# Substitutions in a minibinder against TsaE

The target was tRNA threonylcarbamoyladenosine biosynthesis protein TsaE, from the Terrabacteria group.

Target sequence: MSTATQRERRFVSPDPAATTALGAALGAVACPADIVCLWGDLGAGKTHLAKAFGAALGVRETITSPSFILMAEYRGRMPLFHIDLYRLVDATDALAGGLIDDRQVEGVTLVEWPERLGSALPAARLDVIIDGSGDDPRTLTLRSIGEGALRYLKVVP

Starting binder: SRRVENYGSLRIIFEAEKVGEFFVDSVKIIDEKGRTVAYLLLYKGGEEEEVKELVRELSEKFLQ

The two are predicted to dock like this:
Amino acid sequence: MSTATQRERRFVSPDPAATTALGAALGAVACPADIVCLWGDLGAGKTHLAKAFGAALGVRETITSPSFILMAEYRGRMPLFHIDLYRLVDATDALAGGLIDDRQVEGVTLVEWPERLGSALPAARLDVIIDGSGDDPRTLTLRSIGEGALRYLKVVP
Amino acid sequence: SRRVENYGSLRIIFEAEKVGEFFVDSVKIIDEKGRTVAYLLLYKGGEEEEVKELVRELSEKFLQ
Repeated sequence: MSTATQRERRFVSPDPAATTALGAALGAVACPADIVCLWGDLGAGKTHLAKAFGAALGVRETITSPSFILMAEYRGRMPLFHIDLYRLVDATDALAGGLIDDRQVEGVTLVEWPERLGSALPAARLDVIIDGSGDDPRTLTLRSIGEGALRYLKVVP
Repeated sequence: SRRVENYGSLRIIFEAEKVGEFFVDSVKIIDEKGRTVAYLLLYKGGEEEEVKELVRELSEKFLQ
């Protein structure tokens, strides 16, 4: 029995521009098949970080997260899959688990509200945990789980 | 069921897809070369007018 490698870094973001810079740095090192889970309450900055991440991939479209969209695929230097599970309060793990399939191996997947995945939460991933609200600074905890996500920690200031 | 609309040179395909054991609505925006330029899976009960507006906005950005 083996345990996946797990490491973390913390970053204090004093303002939205600093969060944008981190999101861009993460996007710059994204590789196909990567899963990036964005944790935090409403208003923490998850979609803001996702937009910066996508821009670093060359995604031309403005990444949005309207409540009626479950998943969107965008074109950049690799496909970007943006999954927002906010509305899946009553959904089963089977629906959430079906959103992550073989198509994601060609690109990088960003997941907002990953706690809704339940047992379908990928074992190998990057967790980005955003604490803070309003005009206050954010504390971002970046946690790599598995070998493939370790590279993201190297870009954290 | 499947429904196809055109927006300029783009084809817009509305259909139901199976995700796991469930059917969800999907929208594909396909350019004149057959490439999918946007692909959306919709949570059930999405408001039709908001979906139409989003599809219009994405289509316009691509046609620029």

All structures and outcomes here were computed predictions, not measurements.

## 1. Val51Ala

Val51Ala shortened a binder helix residue that rested against target Phe68. Predicted binding was weaker, and the starting binder remained the working design. No reliable pose emerged; alanine probably covered too little of the aromatic ring.

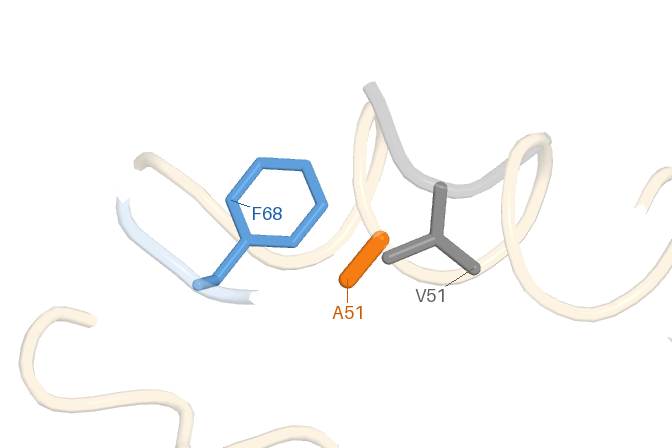
Val51Ala near target Phe68, with the old side chain gray, the new one orange and the target residue blue. These views use one predicted model apiece and draw its polar contacts as dashes; the description keeps to bonds found in a majority of the models.

## 2. Val19Tyr + Leu40Asn

Val19Tyr + Leu40Asn changed two binder strands, where Val19 touched target Leu95, Gly98 and Leu99, and Leu40 touched target Ile69 and Ala72. Modelled binding afterward was much weaker, without a dependable pose. Tyrosine may have crowded the target helix, or asparagine may have been too polar for its hydrophobic neighbors.

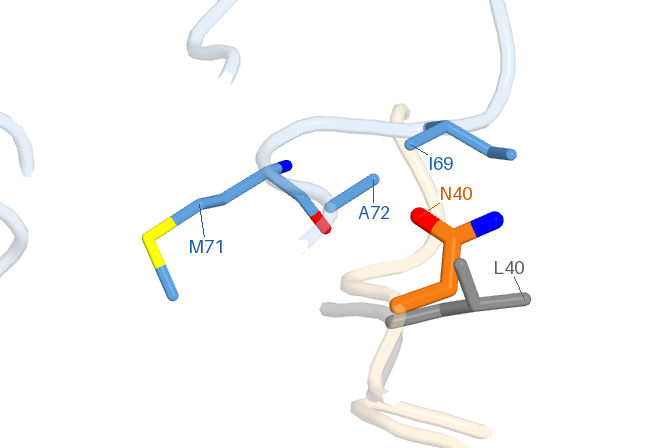
Leu40Asn overlaid on the earlier pose, with target Ile69, Met71 and Ala72.

## 3. Leu41Ala + Tyr43His

Before Leu41Ala + Tyr43His, binder Leu41 formed backbone hydrogen bonds with target Leu70 and Met71 and lay against the methionine. Binder loop residue Tyr43 touched target Phe68, Arg87 and Leu88, hydrogen-bonding to the backbones of Phe68 and Arg87. In the prediction, the variant behaved as a severely compromised binder. Its placement was uncertain, perhaps because the smaller side chains gave the backbone pairing less hydrophobic support.

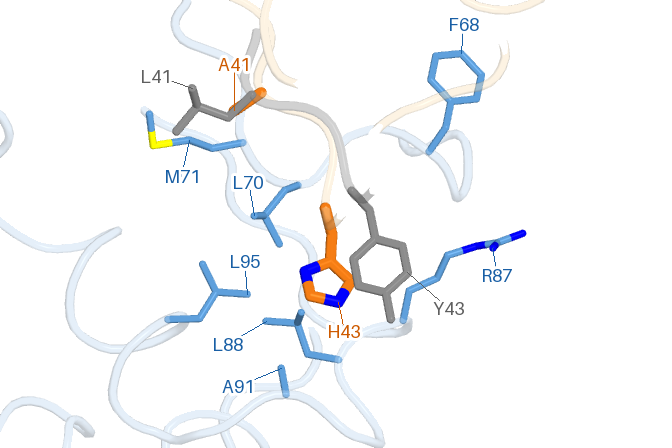
Leu41Ala + Tyr43His overlaid on the earlier pose, with target Phe68, Leu70, Met71, Arg87 and Leu88.

## 4. Tyr43Lys + Lys61Gln

Tyr43Lys + Lys61Gln replaced the same tyrosine and a binder helix lysine that grazed target Arg60 and Thr62. Introducing them kept predicted affinity about level, and neither was retained.

The binder adopted a different pose. Its Lys43 lay against the like-charged target Arg87, while its Gln61 touched target Tyr74 and hydrogen-bonded to the backbone of target Glu61. The rearrangement may have offset the loss of the ring.

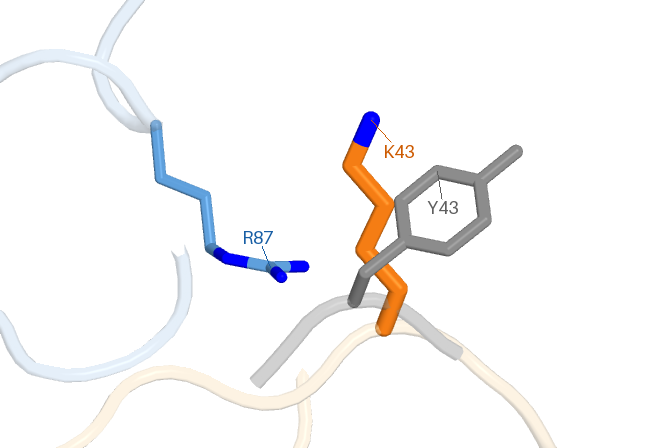
Tyr43Lys beside target Arg87, with the old binder overlaid on the new pose.

## 5. Phe22Ser

Phe22Ser removed a ring on a binder strand that leaned on target Leu95. When the binder carried it, computed affinity fell sharply. No convincing complex was found, suggesting that small, polar serine could not replace the hydrophobic contact.

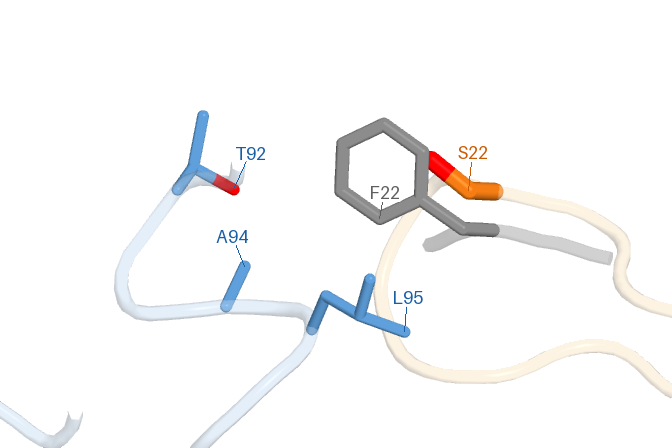
Phe22Ser overlaid on the earlier pose, with target Thr92, Ala94 and Leu95.

## 6. Tyr43Phe

Tyr43Phe took the hydroxyl off the binder ring beside target Phe68, Arg87 and Leu88. With this substitution, the binder was expected to bind about equally well, and the working design kept tyrosine.

Phe43 lost the hydrogen bond to target Arg87 but held the other contacts and added target Ile69 and Leu70. Binder Leu42 also replaced Leu40 against Ile69. The ring seemed to matter more than its hydroxyl.

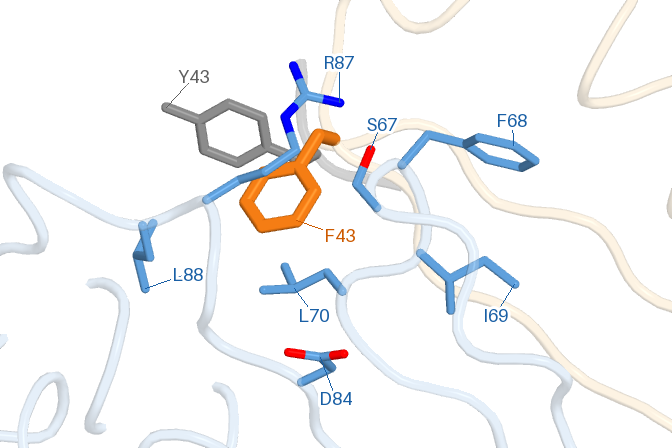
Tyr43Phe among target Phe68, Ile69, Leu70, Arg87 and Leu88.

## 7. Leu40Trp

Leu40Trp enlarged the binder side chain facing target Ile69 and Ala72. Predicted binding was far weaker. The variant could not be placed reliably; the bulky indole probably did not fit beside the paired strands.

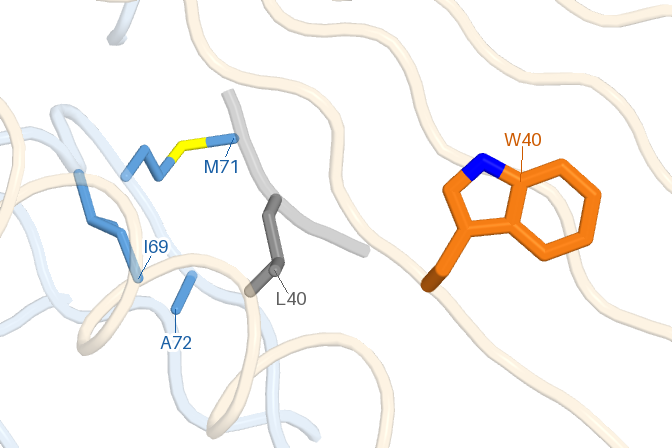
Leu40Trp overlaid on the earlier pose, with target Ile69, Met71 and Ala72.

## 8. Ala38Pro + Glu50Asp

Ala38Pro + Glu50Asp altered a binder strand alanine that brushed target Glu73 and a binder helix glutamate that contacted target Phe68. The variant was modelled as a badly impaired binder, with no clear pose. Proline, lacking an amide hydrogen, may have disrupted the strand, though the shorter aspartate could also have fallen short of Phe68.

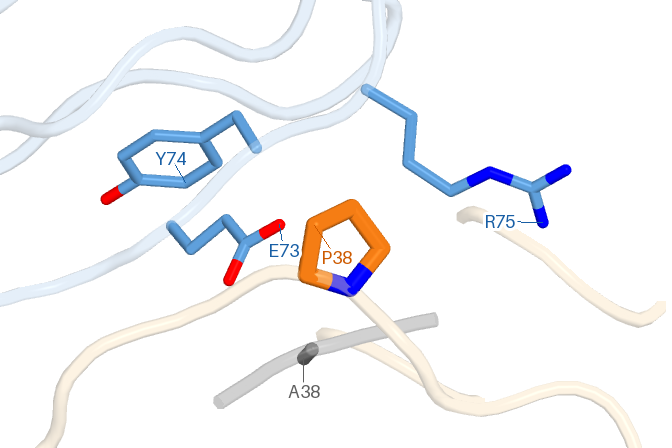
Ala38Pro overlaid on the earlier pose, with target Glu73, Tyr74 and Arg75.

## 9. Leu41Asp + Leu54Tyr

Leu41Asp + Leu54Tyr replaced the binder leucine paired with target Leu70 and Met71, and a binder helix leucine covering target Phe68 and Ile69. Introducing both greatly lowered predicted affinity and left the pose unresolved. A buried charge at 41 and crowding at 54 were both plausible causes.

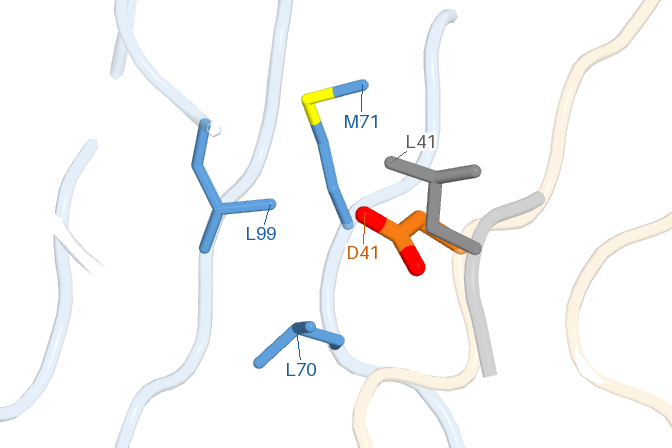
Leu41Asp overlaid on the earlier pose, with target Leu70, Met71 and Leu99.

## 10. Gly20Gln + Phe22His

Gly20Gln + Phe22His changed a binder loop glycine that skimmed target Ala94 and Gly98, plus the binder ring against target Leu95. With the pair in place, computed affinity dropped steeply, and no trustworthy pose remained. Histidine may have been too polar for Leu95, or the loop may have needed glycine's small size and flexibility.

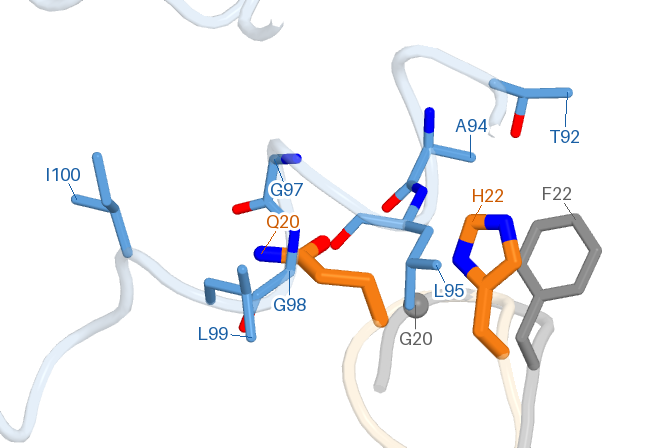
Gly20Gln + Phe22His overlaid on the earlier pose, with target Ala94, Leu95, Gly98 and Leu99.

## 11. Gly20Ile + Tyr43Gln

Gly20Ile + Tyr43Gln replaced that glycine, near target Ala94 and Gly98, and the binder ring against target Phe68, Arg87 and Leu88. With these changes, the binder was predicted to bind far worse. Its position was unsettled, and either a strained loop or the missing ring could have been responsible.

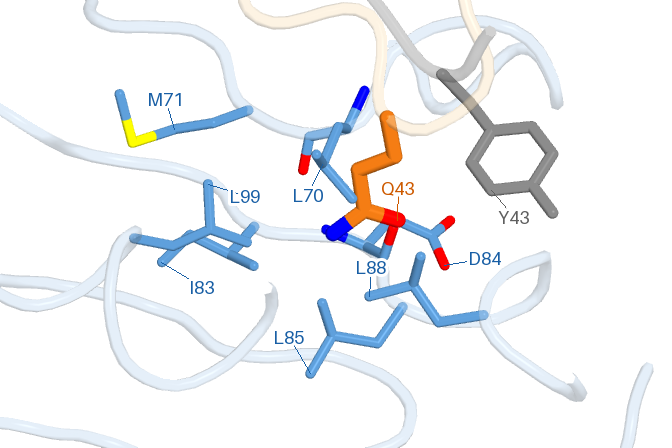
Tyr43Gln overlaid on the earlier pose, with target Leu70, Met71, Asp84 and Leu88.

## 12. Phe22Tyr + Lys61Glu

Phe22Tyr + Lys61Glu added a hydroxyl to the binder ring on target Leu95 and reversed a binder charge at the fringe of target Arg60 and Thr62. Modelled binding was stronger, and this variant became the working design.

Tyr22 kept target Leu95 and reached Ala94. Binder Glu61 lay against the target's own Glu61 and hydrogen-bonded to the backbone and side chain of target Thr62. Broader helix coverage, the new bonds or removal of a positive charge near target Arg60 could each have helped.

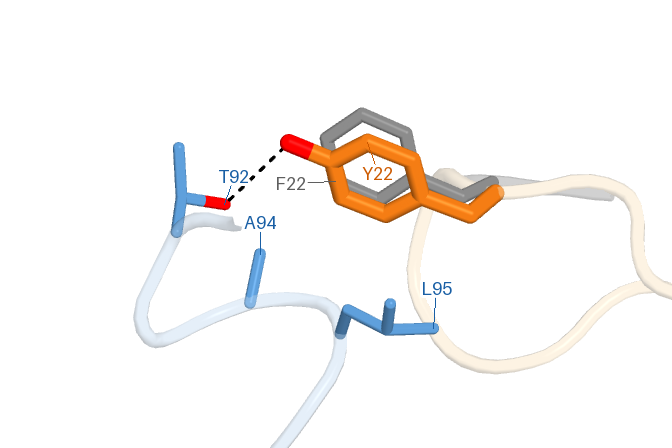
Phe22Tyr beside target Thr92, Ala94 and Leu95.

## 13. Tyr39Phe

Tyr39Phe changed a binder strand residue that touched target Met71 and Glu73, paired with the Glu73 backbone and hydrogen-bonded to target Arg103. The variant was predicted to be an improved binder and became the working design.

Phe39 kept its Glu73 interactions but lost the Arg103 bond and, in this model, the Met71 contact. The contacts did not explain the gain.

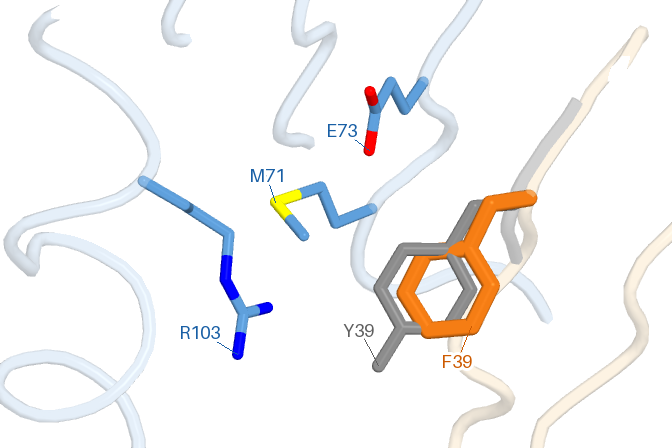
Tyr39Phe with target Met71, Glu73 and Arg103.

## 14. Tyr43Lys

Tyr43Lys, now alone, replaced the binder ring touching target Phe68, Leu70, Arg87 and Leu88. Introducing it lowered computed affinity drastically, leaving no credible pose. Lysine probably sacrificed aromatic packing while bringing a positive charge near Arg87. It had been tolerated in variant 4, but with a different sequence and pose.

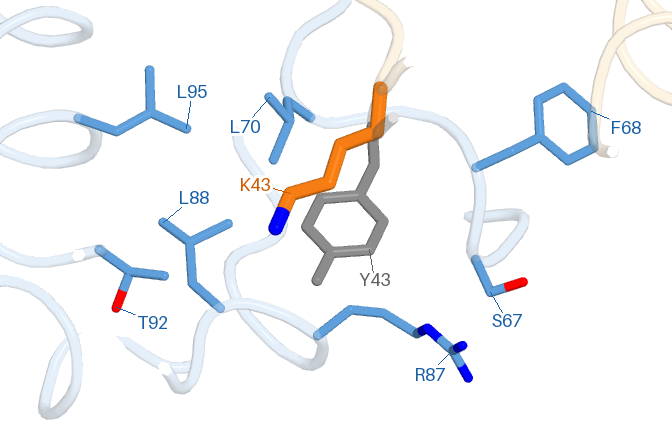
Tyr43Lys overlaid on the earlier pose, with target Phe68, Leu70, Arg87 and Leu88.

## 15. Ala38Val + Gly46Ala

Ala38Val + Gly46Ala enlarged binder residues with only marginal contacts: Ala38 near target Glu61, Glu73 and Tyr74, and loop residue Gly46 near target Phe68. When the binder carried both, predicted affinity rose, and they entered the working design.

Val38 now met target Glu61, and Ala46 met target Phe68. Binder Leu41 gained packing against target Leu70, while binder Tyr43 reached target Ile69 and moved its hydrogen bond from the backbone of target Arg87 to that of Asp84. Filling small gaps probably tightened the fit, though neither substitution was tried alone.

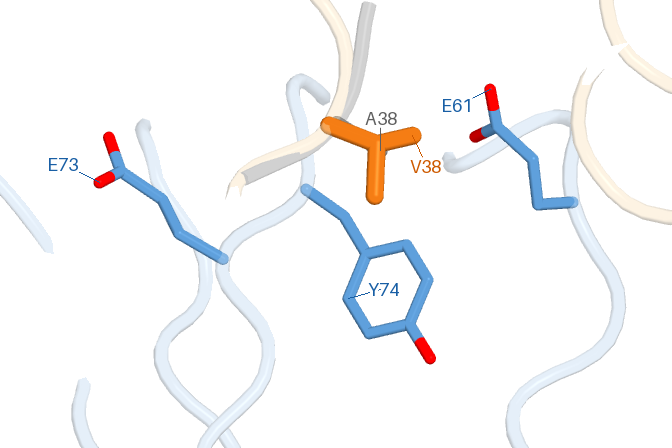
Ala38Val with target Glu61, Glu73 and Tyr74.

## 16. Arg35Ile

Arg35Ile removed a binder loop charge close to the similarly positive target Arg75. With this change, the binder was expected to bind about as well, and it was not carried forward. Ile35 rested against Arg75. The repulsion it relieved may have been minor, perhaps screened by solvent.

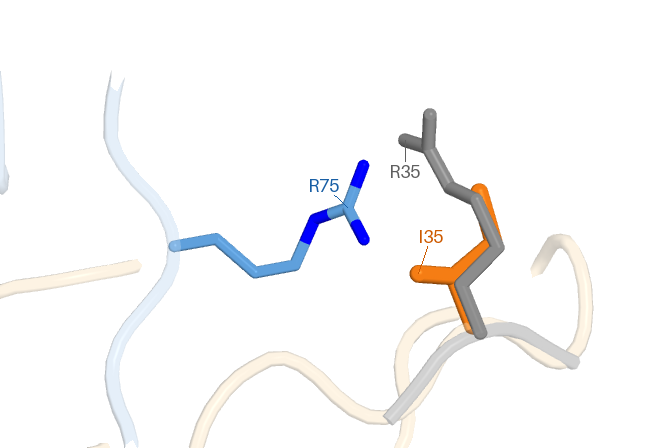
Arg35Ile beside target Arg75.

## 17. Val37Ile + Ala46Ile

Val37Ile + Ala46Ile enlarged the binder residues touching target Arg75 and Phe68, respectively. Predicted binding was much weaker, and the working design stood.

Ile37 only grazed target Glu61, Glu73, Tyr74 and Arg75, while Ile46 still contacted target Phe68. Looser packing at 37 or excess bulk at 46 may have contributed, but the contacts did not fully explain so large a loss.

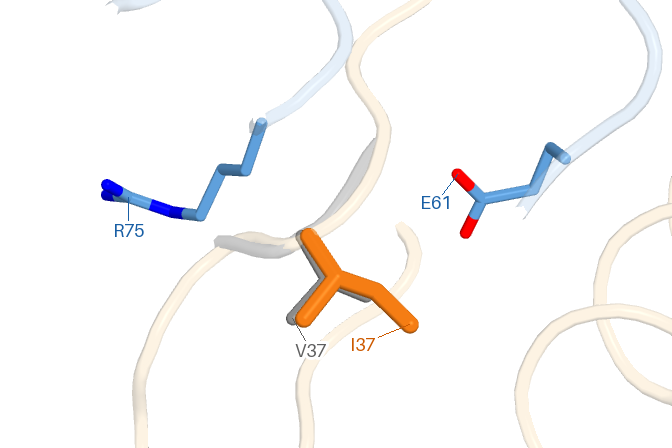
Val37Ile with target Glu61 and Arg75.

## The resulting design and what the predictions favored

Variant 15 was the best overall, carrying Phe22Tyr + Ala38Val + Tyr39Phe + Gly46Ala + Lys61Glu. It was predicted to bind far better than the starting binder, in a confidently modelled complex.

Final binder: SRRVENYGSLRIIFEAEKVGEYFVDSVKIIDEKGRTVVFLLLYKGAEEEEVKELVRELSEEFLQ

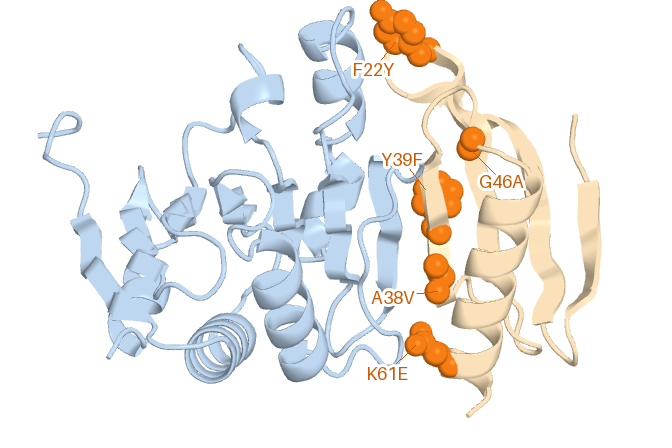
The whole final complex, with the target pale blue, the binder pale orange and side chains that differ from the start as orange spheres.

The predictions favored a binder strand whose backbone paired, through positions 39 and 41, with target Leu70, Met71 and Glu73. Hydrophobic side chains suited this strand: valines at 37 and 38, phenylalanine at 39 and leucines at 40 and 41. Around target Phe68, they favored tyrosine or phenylalanine at binder position 43, accompanied by binder Ala46, Glu50, Val51 and Leu54.

The target helix around Leu95 was best covered by binder Val19 and a phenylalanine or tyrosine at 22. Glutamate at binder position 61 supplied hydrogen bonds to target Thr62, although its contribution was never isolated.

The predictions disfavored shrinking binder residues 22 or 51, placing tryptophan at 40 and, in this pose, putting lysine at 43. Paired substitutions also cautioned, less directly, against proline in the pairing strand, polar residues at 40 or 41, replacing Gly20, and further bulk at 19, 37, 46 or 54.